Client: The site on this target, a transcription termination factor from Mesomycoplasma, features a phenylalanine on the face of a helix. How does my minibinder meet it?

The target: MEQVKDNFKSNSNENRLTYRKMIISILYQFELENLIVNSEVVNKKFKLNQQEKETISFIEKRYTFFRASIIKFLEKKETTWRSTKPLIRAILIFGTFELLYITKEIVINEFVELTKIYTLEEKENDYKFVNAILQKVSELFETTEKKKTN

The starting binder: MDAMEEIKEEFFEKLEEIKEEYGEAVEDEVEELKKAFESLFSDPFSSSLMSNIDFESKSNFDYFEKMSAEATKIIKKAQDLKSRMKELFKELQ

A model of the two together, with the target as the first chain:
């Protein structure tokens, strides 16, 4: 009984990590070429589960929504989309997508940890940059969410 | 610089690159795509909202999402155009 419950938790966490890594990898490949992710191309190159397919399709259809929401906060950091590393762009797009559906504290903490893993350097400010941007995007989205309930 | 103006500037640069590379074969479609993108911001309300991304109402959120989806479609048409032309010119070799 206890071992079965523990296996579910472990498998669910591993599945979430695997899912996030798959999405980031796909988005990164398109950001490297400065292209909007293309679900037809992705479905030919990758064996995606249903959740992964739905996420890619959602982001594909709303790409400029996510990019514009992020860019809004880049000006105060004296940076541009083009000067942002393609991997960091992919992390920000996917993090912004997850902020629509998942509690900001969970998303921000987990995506900062993902950034640390991908960058391999403790003194780099990439994870601090991701933290700052996703915090601002979450605040932008929370205003709409609060007004929806009222 | 406002976020959608930055996206527009990058997009128009890409369209000019396509036009320079493929010439008359794409000229009409490139101009059509430029006009379609510009039409998204043709009135003062659309221009203001897209410049000052503000989700303080459901109406603003829904409108911004809708216009962003339309901008995405137009940019994807340009990506498709470039892909089609690459394949066509590859066959001519």
């Amino acid at each position: 009984m206890e071992q079965v419950k523990d296996n579910f938790k472990s498998n669910s966490n591993e599945n979430r990590l695997t899912y996030r890594k798959m999405i980031i990898s796909i988005l990164y490949q398109f950001e490297l070429e400065n292209l909007i992710v293309n679900s037809e191309v992705v479905n030919k190159k990758f064996k995606l589960n249903q959740q992964e397919k739905e996420t890619i399709s959602f982001i594909e259809k709303r790409y400029t929504f996510f990019r514009a929401s992020i860019i809004k906060f880049l000006e105060k950091k004296e940076t541009t989309w083009r000067s942002t590393k393609p991997l960091i762009r992919a992390i920000l797009i996917f993090g912004t997508f997850e902020l629509l559906y998942i509690t900001k504290e969970i998303v921000i903490n987990e995506f900062v940890e993902l950034t640390k893993i991908y960058t391999l350097e403790e003194k780099e400010n990439d994870y601090k940059f991701v933290n700052a941007i996703l915090q601002k995007v979450s605040e932008l989205f929370e205003t709409t969410e609060k007004k929806k309930t009222n | 610089m406002d976020a959608m103006e930055e996206i527009k500037e990058e997009f128009f640069e890409k369209l000019e690159e396509i036009k320079e590379e493929y010439g008359e074969a794409v000229e009409d479609e490139v101009e059509e795509l430029k006009k379609a993108f510009e039409s998204l911001f043709s009135d003062p309300f659309s221009s203001s909202l897209m410049s000052n991304i503000d989700f303080e109402s459901k109406s603003n959120f829904d409108y911004f999402e809708k216009m962003s989806a339309e901008a995405t479609k137009i940019i994807k048409k340009a990506q498709d155009l470039k892909s089609r032309m690459k394949e066509l010119f590859k066959e001519l070799q």

Consultant: The binder's first and fourth helices and a loop gather around the target helix bearing that residue, Phe65. Every structure and effect here is a prediction, with no binding measurements behind it.

Client: What about S68T? Binder Ser68 lies against target Phe65, with a backbone hydrogen bond to Thr64.

Consultant: Predicted binding is improved, and this becomes the baseline. Thr68 rests against both target residues without that bond, while binder Met4 and Ala71 now reach Thr64. The extra methyl probably fills a small gap.

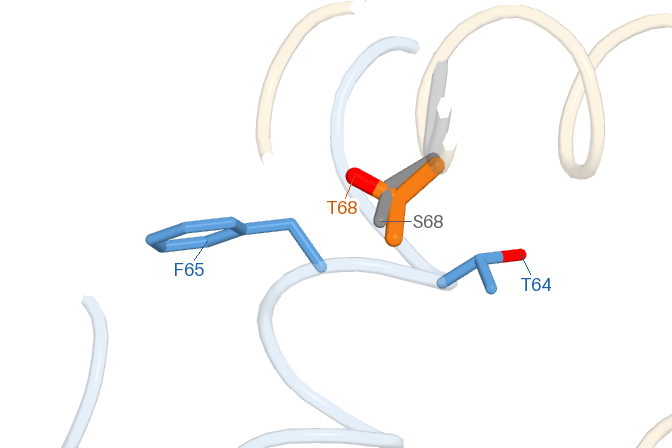
S68T beside target Thr64 and Phe65, with the old side chain gray, the new one orange and target residues blue. These views use one predicted model apiece and draw its polar contacts as dashes; only those that persist from model to model count as bonds in the text.

Client: And E10P+E65T? Binder Glu10 pairs with target Arg67 and touches Arg82; Glu65 pairs with target Arg62 and Lys146 and touches Phe65.

Consultant: A large predicted loss, with no reliable placement of the binder. Both charges disappear and proline may disrupt the first helix, so either swap could be responsible.

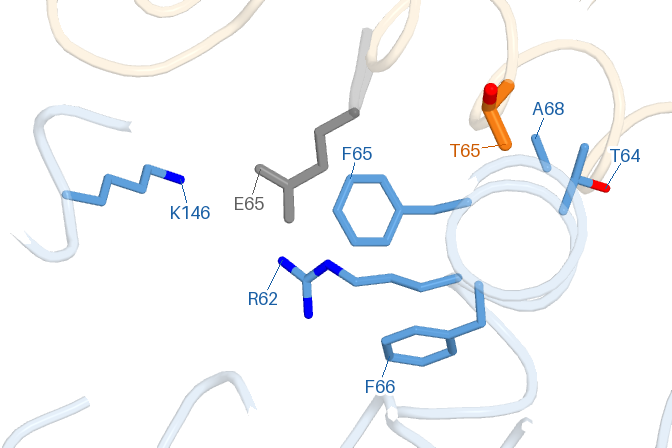
E65T laid onto the baseline pose, near target Arg62, Phe65 and Lys146.

Client: Take E6H+T68I. Binder Glu6 touches target Ile71 and hydrogen-bonds to Trp81's backbone; Thr68 meets target Thr64 and Phe65.

Consultant: Predicted binding is much weaker, and the docking is uncertain. Isoleucine may crowd position 68, but its effect cannot be separated from the histidine's.

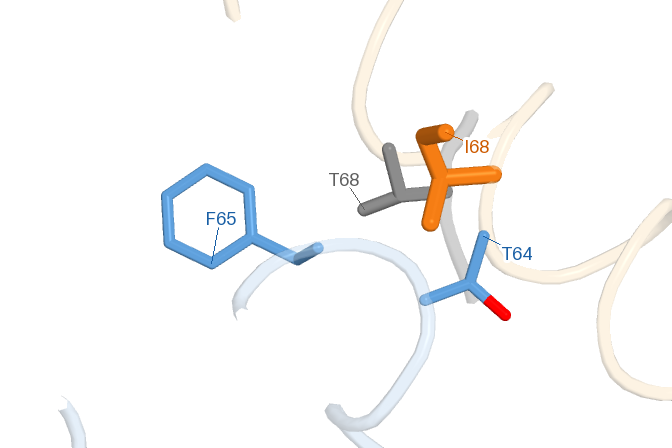
T68I with target Thr64 and Phe65.

Client: E10D alone shortens the acid facing target Arg67 and Arg82.

Consultant: Predicted binding is essentially unchanged, so the baseline stays. Asp10 forms salt bridges with both arginines, suggesting either acid can serve in this design.

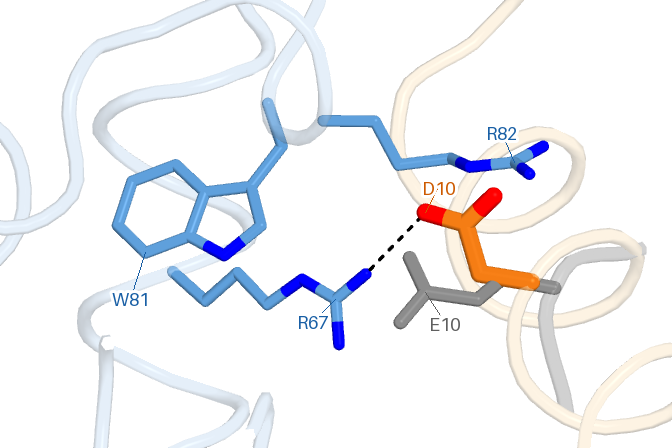
E10D with target Arg67, Trp81 and Arg82.

Client: What does E56S do? Binder Glu56, in a loop, only grazes target Thr143.

Consultant: It makes no real difference to predicted binding. Serine is just as peripheral, so this position probably contributes little.

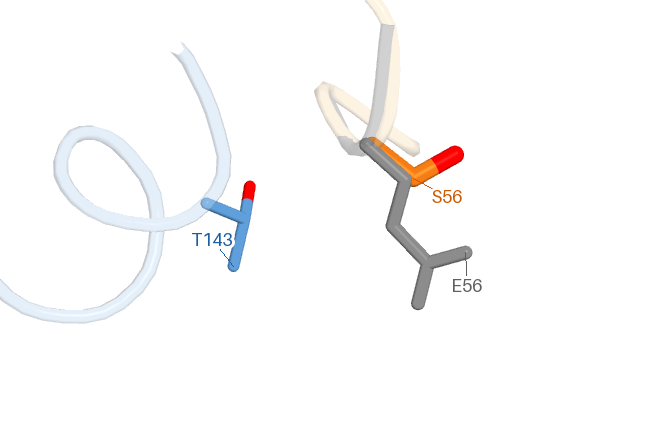
E56S near target Thr143.

Client: How about K58Q+K76R? Binder Lys58 touches target Glu145, while Lys76 lies along target Ile36 and pairs with Glu60.

Consultant: Predicted binding holds level, and neither swap is kept. Gln58 still touches Glu145. Arg76 retains the salt bridge and trades Ile36 for a hydrogen bond to target Asn38, perhaps an even exchange.

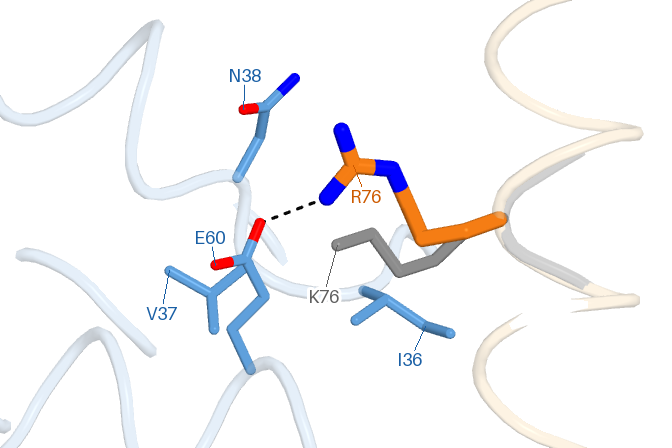
K76R with target Ile36, Asn38 and Glu60.

Client: Consider E6Y+I53M. Binder Glu6 meets target Ile71 and Trp81; Ile53 touches target Ala68 and Lys72, bonding to the latter through its backbone.

Consultant: A predicted gain, and both swaps join the baseline. Tyr6 spreads across target Ile71, Thr80 and Trp81. Met53 keeps its predecessor's neighbours, and the backbone bond to Lys72 now comes from binder Asn52. Binder Phe55 loses target Phe65 and Phe141. Broader nonpolar coverage near Ile71 may outweigh that, though neither swap can claim the credit alone.

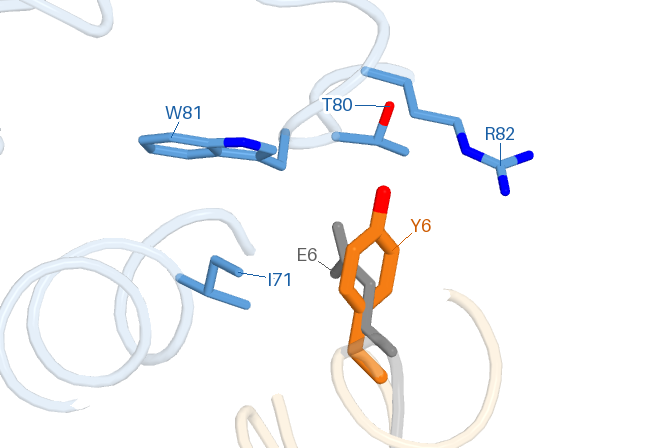
E6Y with target Ile71, Thr80, Trp81 and Arg82.

Client: And I7Y? Binder Ile7 sits among target Thr64, Arg67, Ala68 and Ile71.

Consultant: Predicted binding is sharply reduced, and no trustworthy pose emerges. Such an enclosed spot probably has no room for a tyrosine ring.

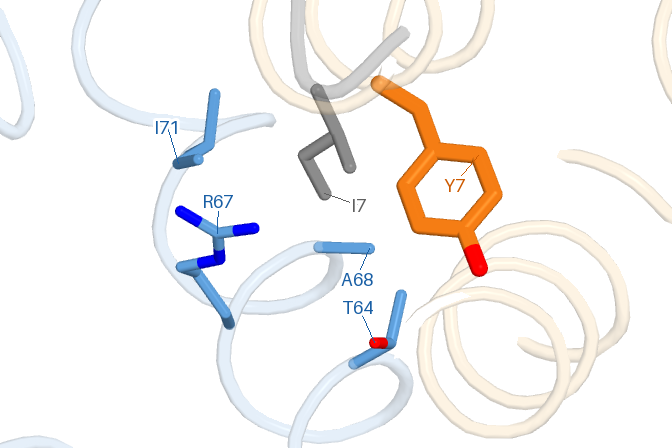
I7Y laid onto the baseline pose, among target Thr64, Arg67, Ala68 and Ile71.

Client: What of M1F+M53Q? Binder Met1 touches target Ile71 and Leu74, with backbone bonds to Lys72 and Glu75; Met53 covers target Ala68 and Lys72.

Consultant: Predicted binding is weaker. Phe1 touches Ile71, Lys72 and Glu75 but loses Leu74 and those bonds. Gln53 stays by Lys72 and hydrogen-bonds to Ala68's backbone. The flexible, nonpolar methionines may fit better, though their shares are unclear.

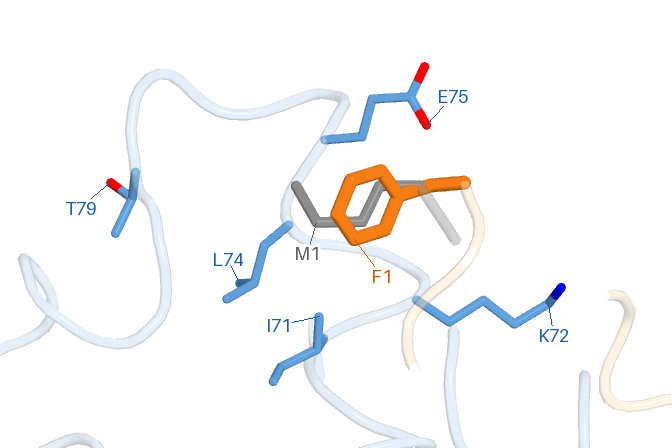
M1F with target Ile71, Lys72, Leu74 and Glu75.

Client: Suppose Y6E+A69M. Binder Tyr6 spans target Ile71, Thr80 and Trp81, and Ala69 skims target Lys61.

Consultant: Predicted binding is about the same, leaving the baseline in place. Glu6 keeps only Ile71, while Met69 reaches target Lys61 and Arg62. The swaps may offset each other, or the tyrosine may matter less than its contacts suggest.

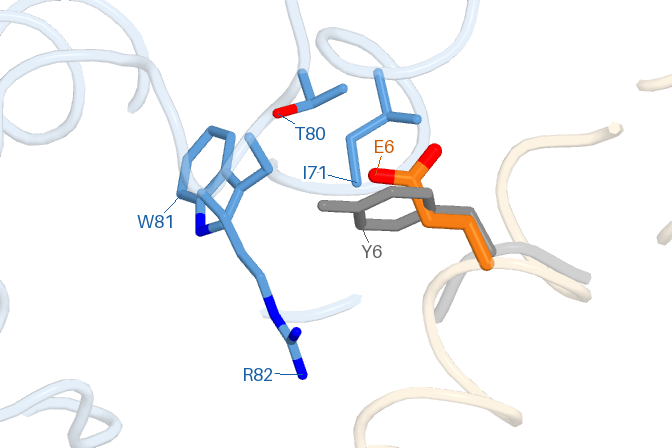
Y6E with target Ile71, Thr80, Trp81 and Arg82.

Client: Where does A3L lead? Binder Ala3 nestles against target Ala68, Ile71 and Lys72.

Consultant: To a large predicted loss. Leu3 misses Lys72, and binder Met4, Tyr6 and Ile7 lose target Thr64, Thr80 and Arg67 respectively. The bulk probably props the first helix away from the surface.

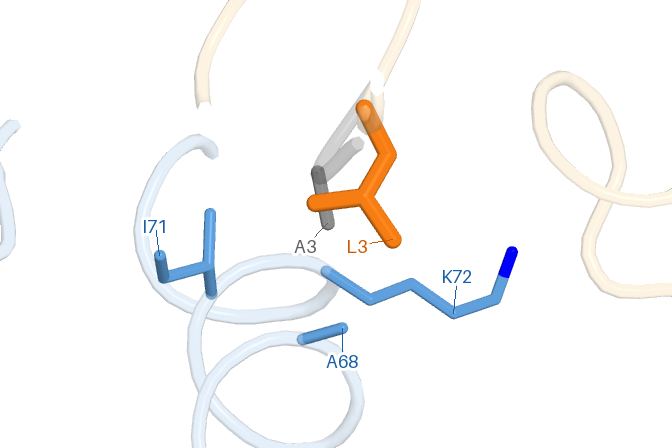
A3L with target Ala68, Ile71 and Lys72.

Client: And M53S+I75H? Binder Met53 rests on target Ala68 and Lys72, and Ile75 on target Ile36.

Consultant: Predicted binding is greatly reduced. Ser53 hardly reaches Lys72. His75 keeps Ile36 and hydrogen-bonds to target Arg67, but binder Thr72 loses Ile36. Either swap could be costly, since both put polar groups at nonpolar contacts.

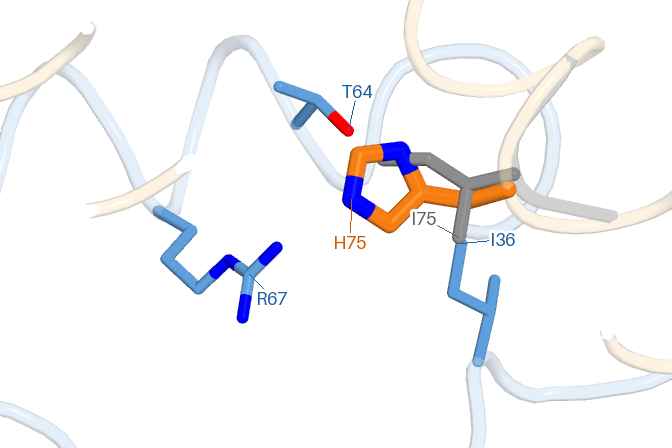
I75H with target Ile36, Thr64 and Arg67.

Client: How does E10D+Q79R fare? Binder Glu10 pairs with target Arg67 and Arg82; Gln79 touches target Leu35 and Ile36, hydrogen-bonding to Ile36's backbone.

Consultant: The predicted loss is large. The binder shifts, neither new residue holds a steady contact, and binder Glu13 loses target Arg82. Since E10D alone is neutral on an earlier baseline, Arg79 is the likelier cause, perhaps too long for glutamine's place.

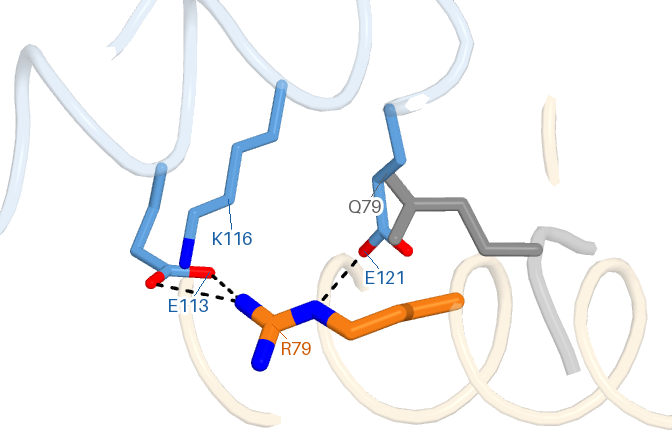
Q79R with the old binder laid onto the new pose, showing target Glu113, Lys116 and Glu121.

Client: What about T68H, where binder Thr68 meets target Thr64 and Phe65?

Consultant: Predicted binding is far weaker. His68 adds hydrogen bonds to Thr64 and reaches target Ala68, yet binder Ala3, Met4 and Met53 lose target Lys72, Thr64 and Ala68 respectively. A ring apparently unsettles its neighbours in a space that suits threonine.

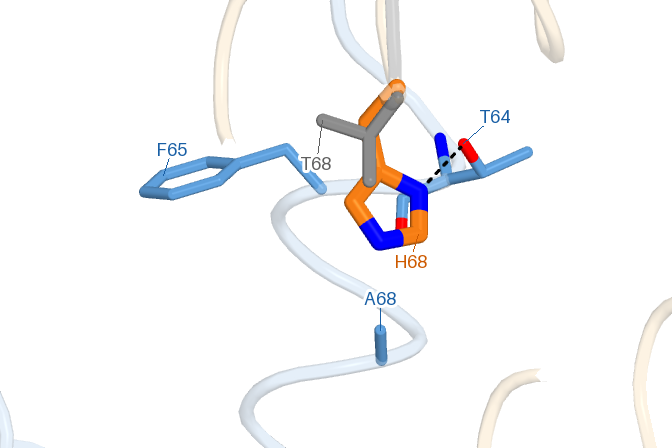
T68H with target Thr64, Phe65 and Ala68.

Client: And A69V? Binder Ala69 only brushes target Lys61.

Consultant: No appreciable change in predicted binding, so it is not kept. Val69 contacts Lys61 more fully, and binder Phe55 gains a backbone bond to target Thr144. This position seems to be a tolerant edge.

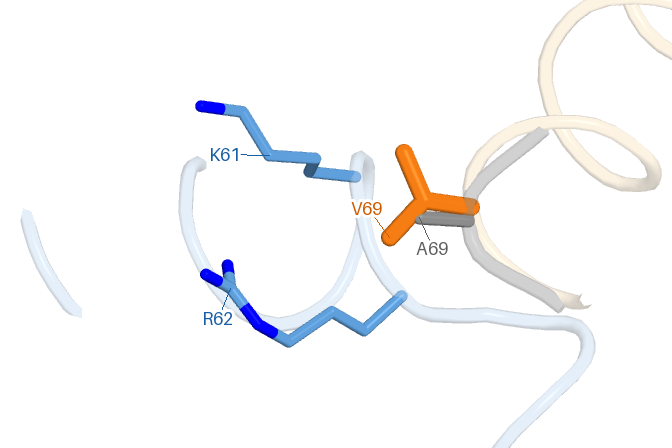
A69V with target Lys61 and Arg62.

Client: Which design comes out best?

Consultant: The one carrying E6Y+I53M+S68T. Its predicted binding is far stronger than the starting binder's, and its interface is modelled with confidence.

Its sequence: MDAMEYIKEEFFEKLEEIKEEYGEAVEDEVEELKKAFESLFSDPFSSSLMSNMDFESKSNFDYFEKMTAEATKIIKKAQDLKSRMKELFKELQ

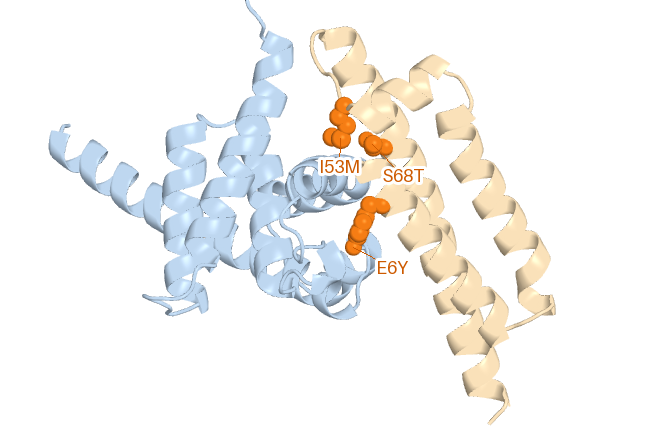
The final complex, with the target pale blue, the binder pale orange and side chains that differ from the start as orange spheres.

Client: So what does this target want from a binder?

Consultant: The predictions favor a close, mostly nonpolar fit along the target helix from Thr64 to Lys72. The best-supported binder choices are tiny Ala3, aliphatic Ile7 and compact Thr68. Binder Phe61 and Phe64 cover target Phe65, though no swap tests them.

Paired swaps suggest, less firmly, keeping Met1, a sizeable nonpolar residue at 53, and Ile75 and Gln79 against the target's Ile36 loop. Tyr6 fits, but may be dispensable. Around this core, binder acids at 10, 13 and 65 meet target arginines, and a base at 76 meets target Glu60.

Binder positions 56, 58 and 69 appear to have slack. Avoid bulk at 3, 7 and 68, and do not count on extra hydrogen bonds to make up for disturbed packing.